Interviewer: How does a binder grip a surface where greasy side chains sit right beside charged ones?

Designer: That is the problem on this Xaa-Pro aminopeptidase from Phyllobacteriaceae, where exposed strands and nearby loops mix acidic and hydrophobic groups. The binder is a nanobody. Every structure and binding outcome here is computed, with nothing measured.

Interviewer: The target sequence, possibly a single domain, is: MGDNDTKLIRLPLEASDQQILNAVRTWCAALAAEDYEGARSMVRAPGWTAEKLRKTIEGYDGYNQSGEYPHRLSPLDTAEYRPGDEPVNNPWPRHEVDRDEGLISVWFDLPLDGYWSDLTATFSVETEGHATVLYLDMVHVM

The starting nanobody is: DVQLQASGGGSVQAGGSLRLSCVASQNLLTLYLMGWYRQVPGSQRERVALIRDDVPDYAGSVEGRFTISRDNAKNSIYLQMNNLKPEDSAVYYCRALGVGEYWGQGTQVTVSS

The predicted pose of the binder on its target:
């Protein structure tokens, strides 16, 4: 059932930035539910498996992590700033669609263990037939 | 800052071959994605071939004809393009993603019928 394109998120050919970001939020919701197979199936992700997604999140070793494993991606609407990270002087999290020369990219900071983190997902947005789909490029510490 | 230098473009007849090179100004091991896009004037830039964690990924239109490779010792990636078609004519750009996004200057490939 989840081994084919039935779970792939398909957007209109001229998807707005908000539609694109909402698709990434749907992907994040799957990760927050620890449904790594579902998340993997929602996007094109050459070079990524559900296990690689899980290991990348659980093994997060960025600047502000506590050293307690495994880490978990938090539901986006529950994420907070750690003391001193409040966005007064830091435009964070970055949830942005970048359009340049016909290339559409997404930069999307992820929350871990209840807090916004320096773990970022990046996507390319591409056309397949009559739909717009997401390609996962990287999940990495920025 | 990472600088990418693309080269190897040129003119060939249909059925011919070319090899593109892209040299990075720093160690490839700090780059998470590297590869090639192409653009015909008036069209969107499109993915051709990428390497993500040593796993190659090809656009359907070039699969079986193009091969991407990397040589970490030379800080280089390559695109071997065989059985070229007029539809492959474009400016080819190399791209890398690490702590930032980096693009090389394009190299023109022209395939005549």

How do we refer to residues?

Designer: Numbering is sequential along each chain, with no antibody scheme. I flag the target's residues; all others are the binder's. Each variant is built on the running best and compared with it, beginning with the starting design.

Interviewer: How would p.Tyr32Arg/p.Asp57Gly/p.Arg95Phe change the interaction?

Designer: It is predicted to weaken it, though no reliable pose emerges. In the starting design, CDR1's Tyr32 lies against target Met138 and His140, CDR2's Asp57 meets target Pro46, and CDR3's Arg95 forms a salt bridge with target Asp137. Phenylalanine cannot keep that bridge, but any of the mutations could be responsible.

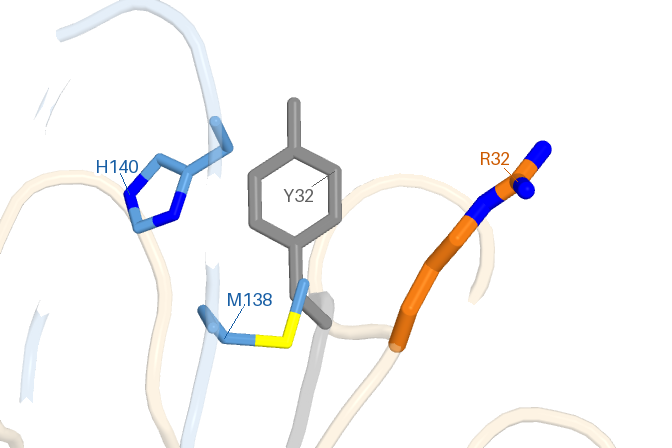
The p.Tyr32Arg mutation is overlaid on the earlier pose near target Met138 and His140, with the old side chain gray, the new one orange and target residues blue. In every panel, a dashed line is a polar contact in that particular model; the text follows the consensus of the predictions, so the two can differ.

Interviewer: Does p.Tyr32Pro/p.Arg52Ile/p.Gly98Tyr improve or worsen binding?

Designer: It worsens predicted binding, again with the pose uncertain. Arg52 in CDR2 normally touches target Pro46 and pairs with target Asp137, while Gly98 in CDR3 only grazes target His140. Proline restricts the backbone and tyrosine adds bulk, but I cannot separate those effects from the lost charge.

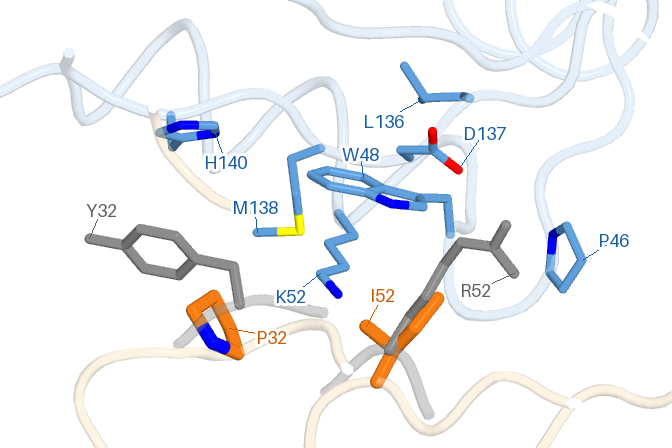
The p.Arg52Ile/p.Tyr32Pro mutations are overlaid on the earlier pose near target Pro46, Asp137, Met138 and His140.

Interviewer: I'm deciding whether to order p.Arg95Trp/p.Leu97Tyr/p.Gly98Ala. Is it better or worse than the running best?

Designer: Worse; modelled binding drops, and the placement is doubtful. Tryptophan removes Arg95's charge beside target Asp137. Leu97 in CDR3 rests on target Trp107 and Met138, so adding large rings at both positions may crowd the interface.

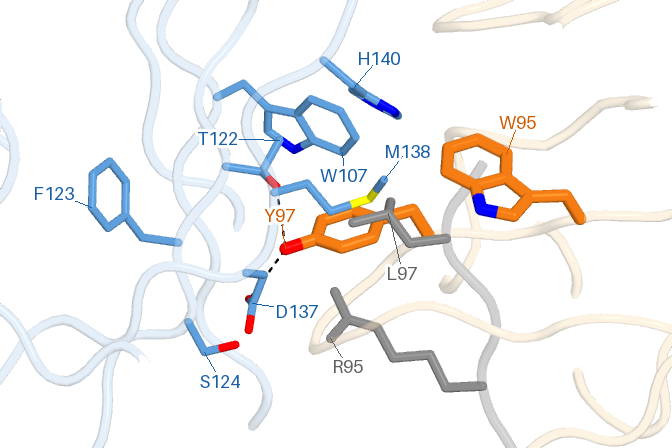
The p.Leu97Tyr/p.Arg95Trp mutations are shown with target Trp107, Thr122, Asp137 and Met138.

Interviewer: What would you expect from p.Leu33Ile/p.Asp57Tyr/p.Glu101Asn?

Designer: Expect weaker binding, with no dependable pose to inspect. Leu33 in CDR1 leans on target Asp137, and isoleucine changes its branching. Tyrosine enlarges the side chain facing target Pro46. Glu101 in CDR3 touches target Trp107 but sits near the like-charged target Asp98. Any relief from neutralizing it is not enough here.

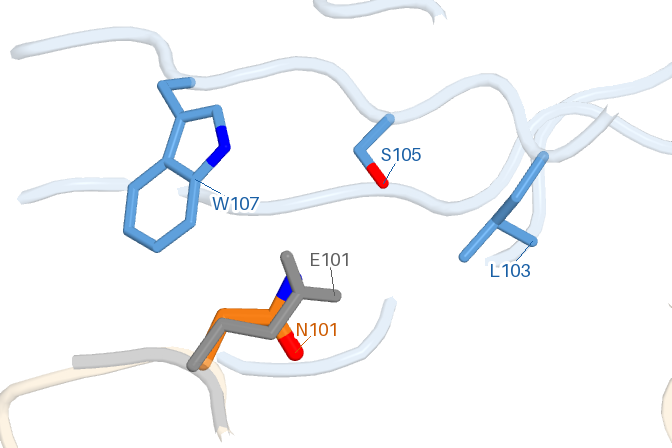
The p.Glu101Asn mutation is overlaid on the earlier pose beside target Leu103, Ser105 and Trp107.

Interviewer: Is p.Leu28Ile/p.Tyr32Lys/p.Glu101Asn an upgrade?

Designer: Yes, a large predicted upgrade, and it becomes the running best. Asn101 trades the Trp107 contact on the target for packing against target Leu103 and a hydrogen bond to target Ser105. A neutral amide plausibly suits this acidic neighborhood better than a carboxylate.

Lys32 keeps target Met138 but lets go of target His140, and position 28 in CDR1 makes no lasting contact either way. Arg95 also reaches target Leu103, and framework Trp103 hydrogen-bonds to target Asp100. Since Asn101 appears in the previous variant too, its company evidently matters.

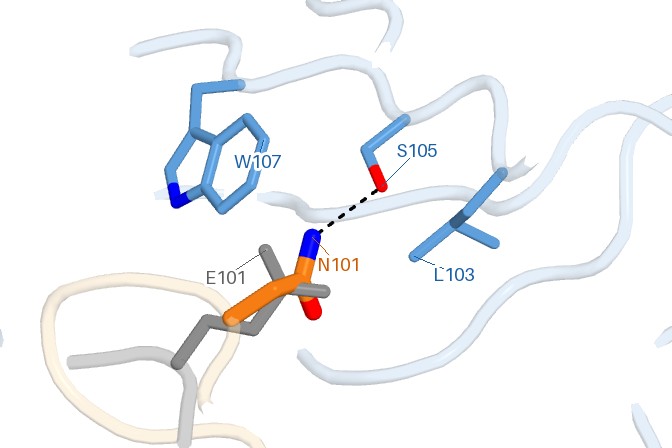
The p.Glu101Asn mutation is shown with target Leu103, Ser105 and Trp107.

Interviewer: Suppose p.Gly98Ala/p.Val99Asn were present. Would this be a poorer binder?

Designer: No, a better one by prediction, so both CDR3 mutations are carried forward. Position 98 goes from brushing target Met138 and Met142 to brushing target Trp107 and Met142, and position 99 stays peripheral. Framework Gln44 gains a hydrogen bond to the backbone of target Gly102, while Arg52 leaves target Pro46. Alanine might steady the loop, but the contacts offer no clear explanation.

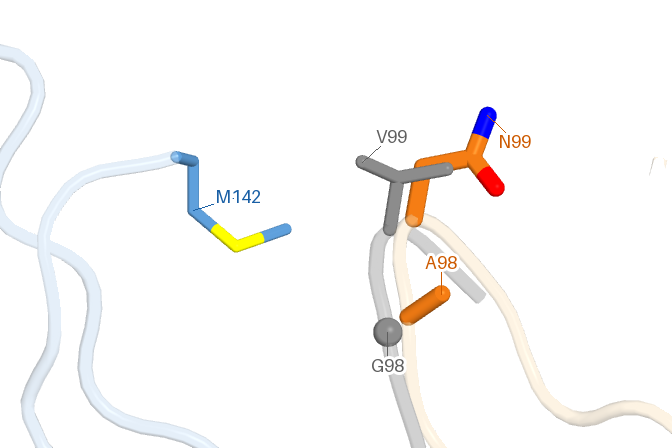
The p.Gly98Ala/p.Val99Asn mutations are shown with target Met142.

Interviewer: What would p.Arg52Asn/p.Leu97Val do to the interaction?

Designer: It would weaken it greatly, by prediction. Asn52 replaces the salt bridge to target Asp137 with a hydrogen bond to that residue's backbone. Leu97 spans target Trp107, Thr122 and Met138, whereas the shorter valine reaches only the tryptophan. Asn101 also slips off target Leu103. Thinner hydrophobic packing may contribute, though neither mutation is isolated.

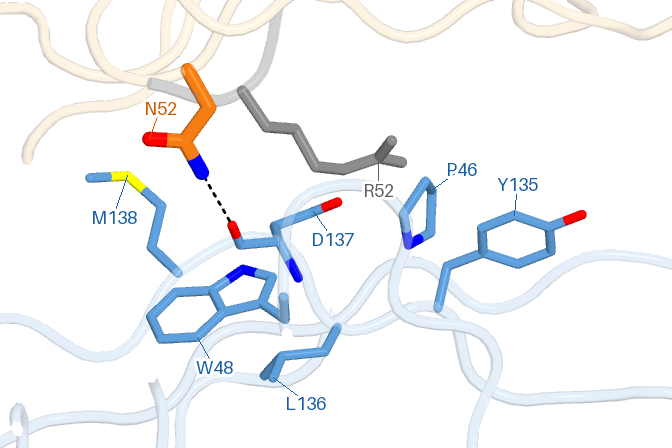
The p.Arg52Asn mutation is shown with target Pro46, Trp48, Tyr135 and Asp137.

Interviewer: Can you tell me whether p.Lys32Val/p.Asp57Tyr/p.Gly100Thr helps or hurts?

Designer: It hurts computed binding badly. Val32 still meets target Met138, Tyr57 extends from target Pro46 onto Gly47, and CDR3's Thr100 remains marginal near target Trp107. Meanwhile framework Tyr37 loses target Leu103 and Gln44 loses target Gly102. The added ring may shift the whole binder, so extra local contact need not mean a better fit.

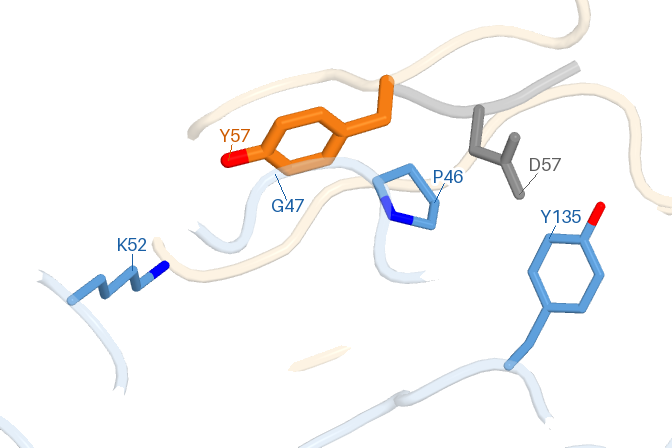
The p.Asp57Tyr mutation is shown with target Pro46, Gly47, Lys52 and Tyr135.

Interviewer: If I order p.Leu33Pro/p.Asp53Arg/p.Arg95Gly, do I get better or worse binding?

Designer: Far worse in the prediction, which yields no trustworthy pose. Asp53 in CDR2 pairs with target Lys52, and arginine would put like charges together. Glycine deletes Arg95's contacts with target Asp137 and Leu103, while proline may distort CDR1 where Leu33 meets that aspartate.

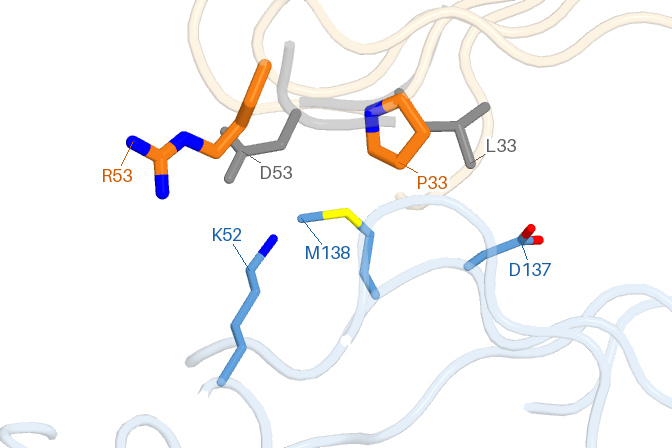
The p.Asp53Arg/p.Leu33Pro mutations are overlaid on the earlier pose near target Lys52, Asp137 and Met138.

Interviewer: What should I expect with p.Gly100Ala/p.Asn101Ser?

Designer: Expect much weaker binding. Ala100 skims target Trp107, as glycine does. Ser101, apparently too short, loses both the packing on target Leu103 and the hydrogen bond to target Ser105. Arg95 bonds to that serine instead and gives up its bridge to target Asp137. Small substitutions can thus rearrange a neighbor's contacts.

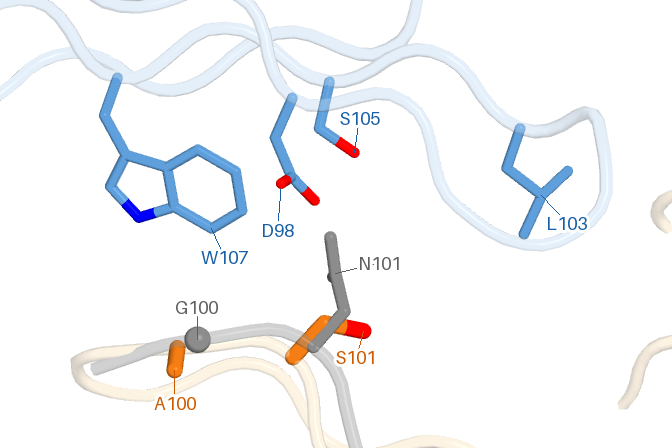
The p.Asn101Ser/p.Gly100Ala mutations are shown with target Asp98, Leu103, Ser105 and Trp107.

Interviewer: Would p.Leu33Arg/p.Arg52Phe/p.Arg95Ser count as an upgrade?

Designer: No, a steep predicted downgrade, with the binding mode unresolved. All the original side chains contact target Asp137, the arginines through salt bridges. A new arginine at 33 offers positive charge nearby, but it seemingly cannot stand in for what is removed.

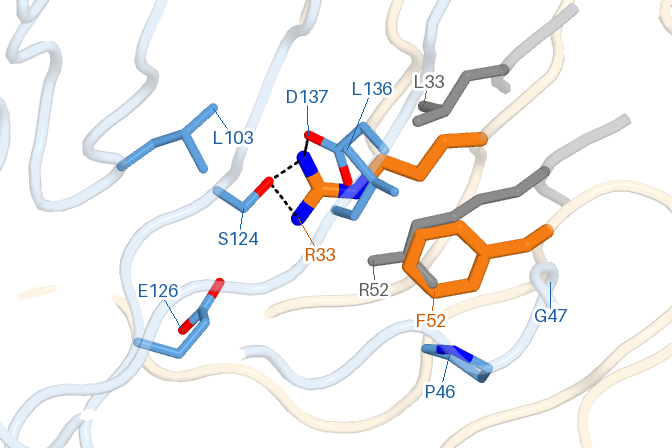
The p.Arg52Phe/p.Leu33Arg mutations are shown with target Pro46, Gly47, Glu126 and Asp137.

Interviewer: With p.Asp53Asn/p.Asp57Leu/p.Leu97Arg, would the binder be poorer?

Designer: Yes, much poorer as modelled, and its position is uncertain. Asn53 lacks the charge to pair with target Lys52, and Leu57 alters the contact with target Pro46. Arg97 brings a charge to the largely nonpolar patch of target Trp107, Thr122 and Met138, which is probably costly.

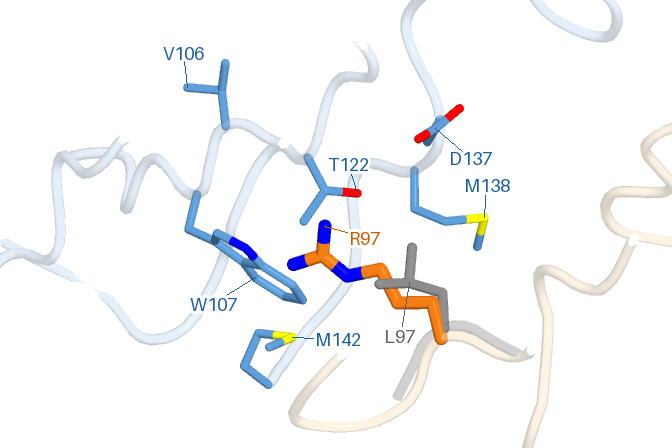
The p.Leu97Arg mutation is overlaid on the earlier pose near target Trp107, Thr122, Asp137 and Met138.

Interviewer: How would p.Lys32Asn/p.Arg52Ile/p.Gly100Arg affect the interaction?

Designer: It likely wouldn't change predicted binding, so the running best stays. Asn32 keeps target Met138, and Arg100 hardly reaches target Trp107. Ile52 gives up the bridge to target Asp137 and sits loosely near target Gly47 and Trp48, while Leu33 picks up target Met138. That suggests Arg52's bridge is dispensable, at least in this combination.

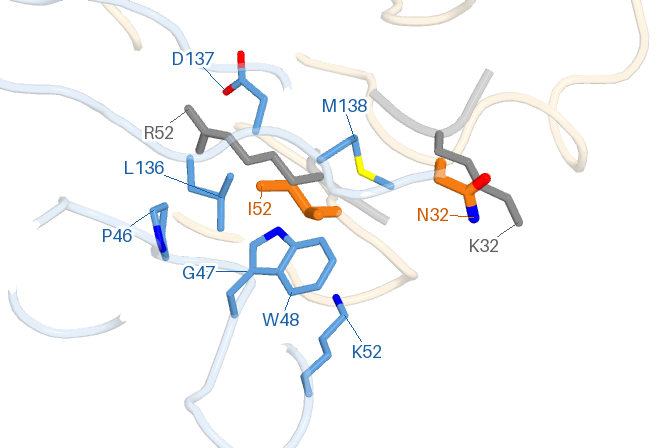
The p.Arg52Ile/p.Lys32Asn mutations are shown with target Gly47, Trp48, Asp137 and Met138.

Interviewer: Would p.Lys32Leu/p.Asp57Trp/p.Asn99Asp tighten or loosen the hold on the target?

Designer: It is predicted to loosen it considerably. Leu32 moves from target Met138 to His140, Trp57 stays on target Pro46, and Asp99 adds negative charge near an acidic surface while only grazing target Trp107. Framework Arg47 gains a bridge to target Asp137, but Tyr37 and Gln44 lose their grip. Bulk at 57 may again be displacing the binder.

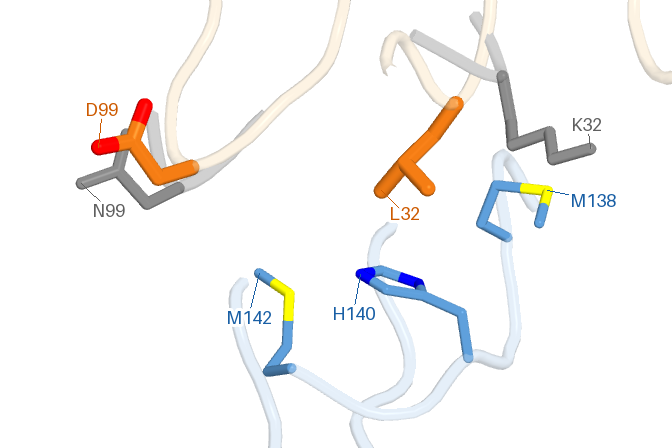
The p.Lys32Leu/p.Asn99Asp mutations are shown with target Met138, His140 and Met142.

Interviewer: Is p.Leu29Ser/p.Arg52Ile/p.Pro56Leu worth ordering over the running best?

Designer: Yes, predicted binding improves, and it takes over. Ile52 exchanges the bridge to target Asp137 for packing on target Gly47 and Tyr135, a natural fit for a hydrophobic side chain. Positions 29 in CDR1 and 56 in CDR2 have no persistent target contact before or after. They may help indirectly, since Ile52 brings no gain in its other combinations.

Framework Arg45 forms a backbone-to-backbone hydrogen bond with target Gly102. The Tyr37 and Gln44 contacts disappear here too, so their loss alone cannot explain the earlier drops.

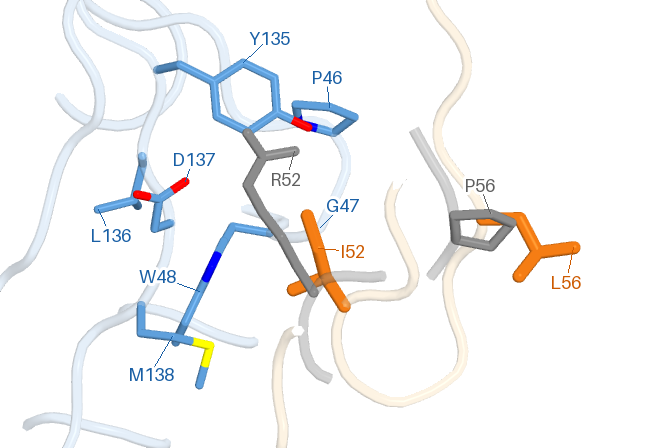
The p.Arg52Ile/p.Pro56Leu mutations are shown with target Gly47, Trp48, Tyr135 and Asp137.

Interviewer: Which design is best overall?

Designer: That last one, carrying p.Leu28Ile/p.Leu29Ser/p.Tyr32Lys/p.Arg52Ile/p.Pro56Leu/p.Gly98Ala/p.Val99Asn/p.Glu101Asn. It is predicted to bind far better than the start, with a confidently modelled interface.

Its sequence is: DVQLQASGGGSVQAGGSLRLSCVASQNISTLKLMGWYRQVPGSQRERVALIIDDVLDYAGSVEGRFTISRDNAKNSIYLQMNNLKPEDSAVYYCRALANGNYWGQGTQVTVSS

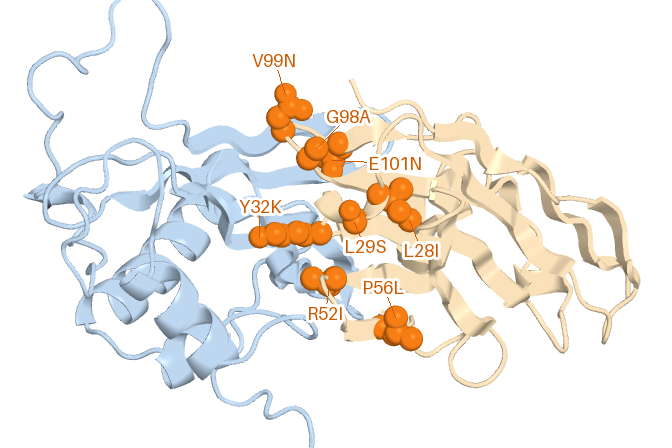
The final complex is shown with the target pale blue, the binder pale orange and side chains that differ from the start as orange spheres.

Interviewer: So what does this target want from a binder?

Designer: The predictions favor well-placed charges: Arg95 against target Asp137, Asp53 against target Lys52, and Arg47 against target Glu126. They favor a neutral amide at 101 that reaches target Ser105, and a small aspartate at 57 that touches target Pro46 and hydrogen-bonds to target Tyr135.

Around those, they favor moderately sized hydrophobic side chains: Leu97 over target Trp107, Thr122 and Met138, Leu33 beside target Asp137 and Met138, and Leu50, Ile52 and Val55 along target Tyr135 and Gly47. Lys32 adds packing on target Met138, and Trp103 covers target Leu103.

They disfavor removing the charge at 95 or 53, adding bulk at 57, shortening 101, and making 97 smaller, aromatic or charged. Every mutation comes with others, so these preferences are inferred from combinations.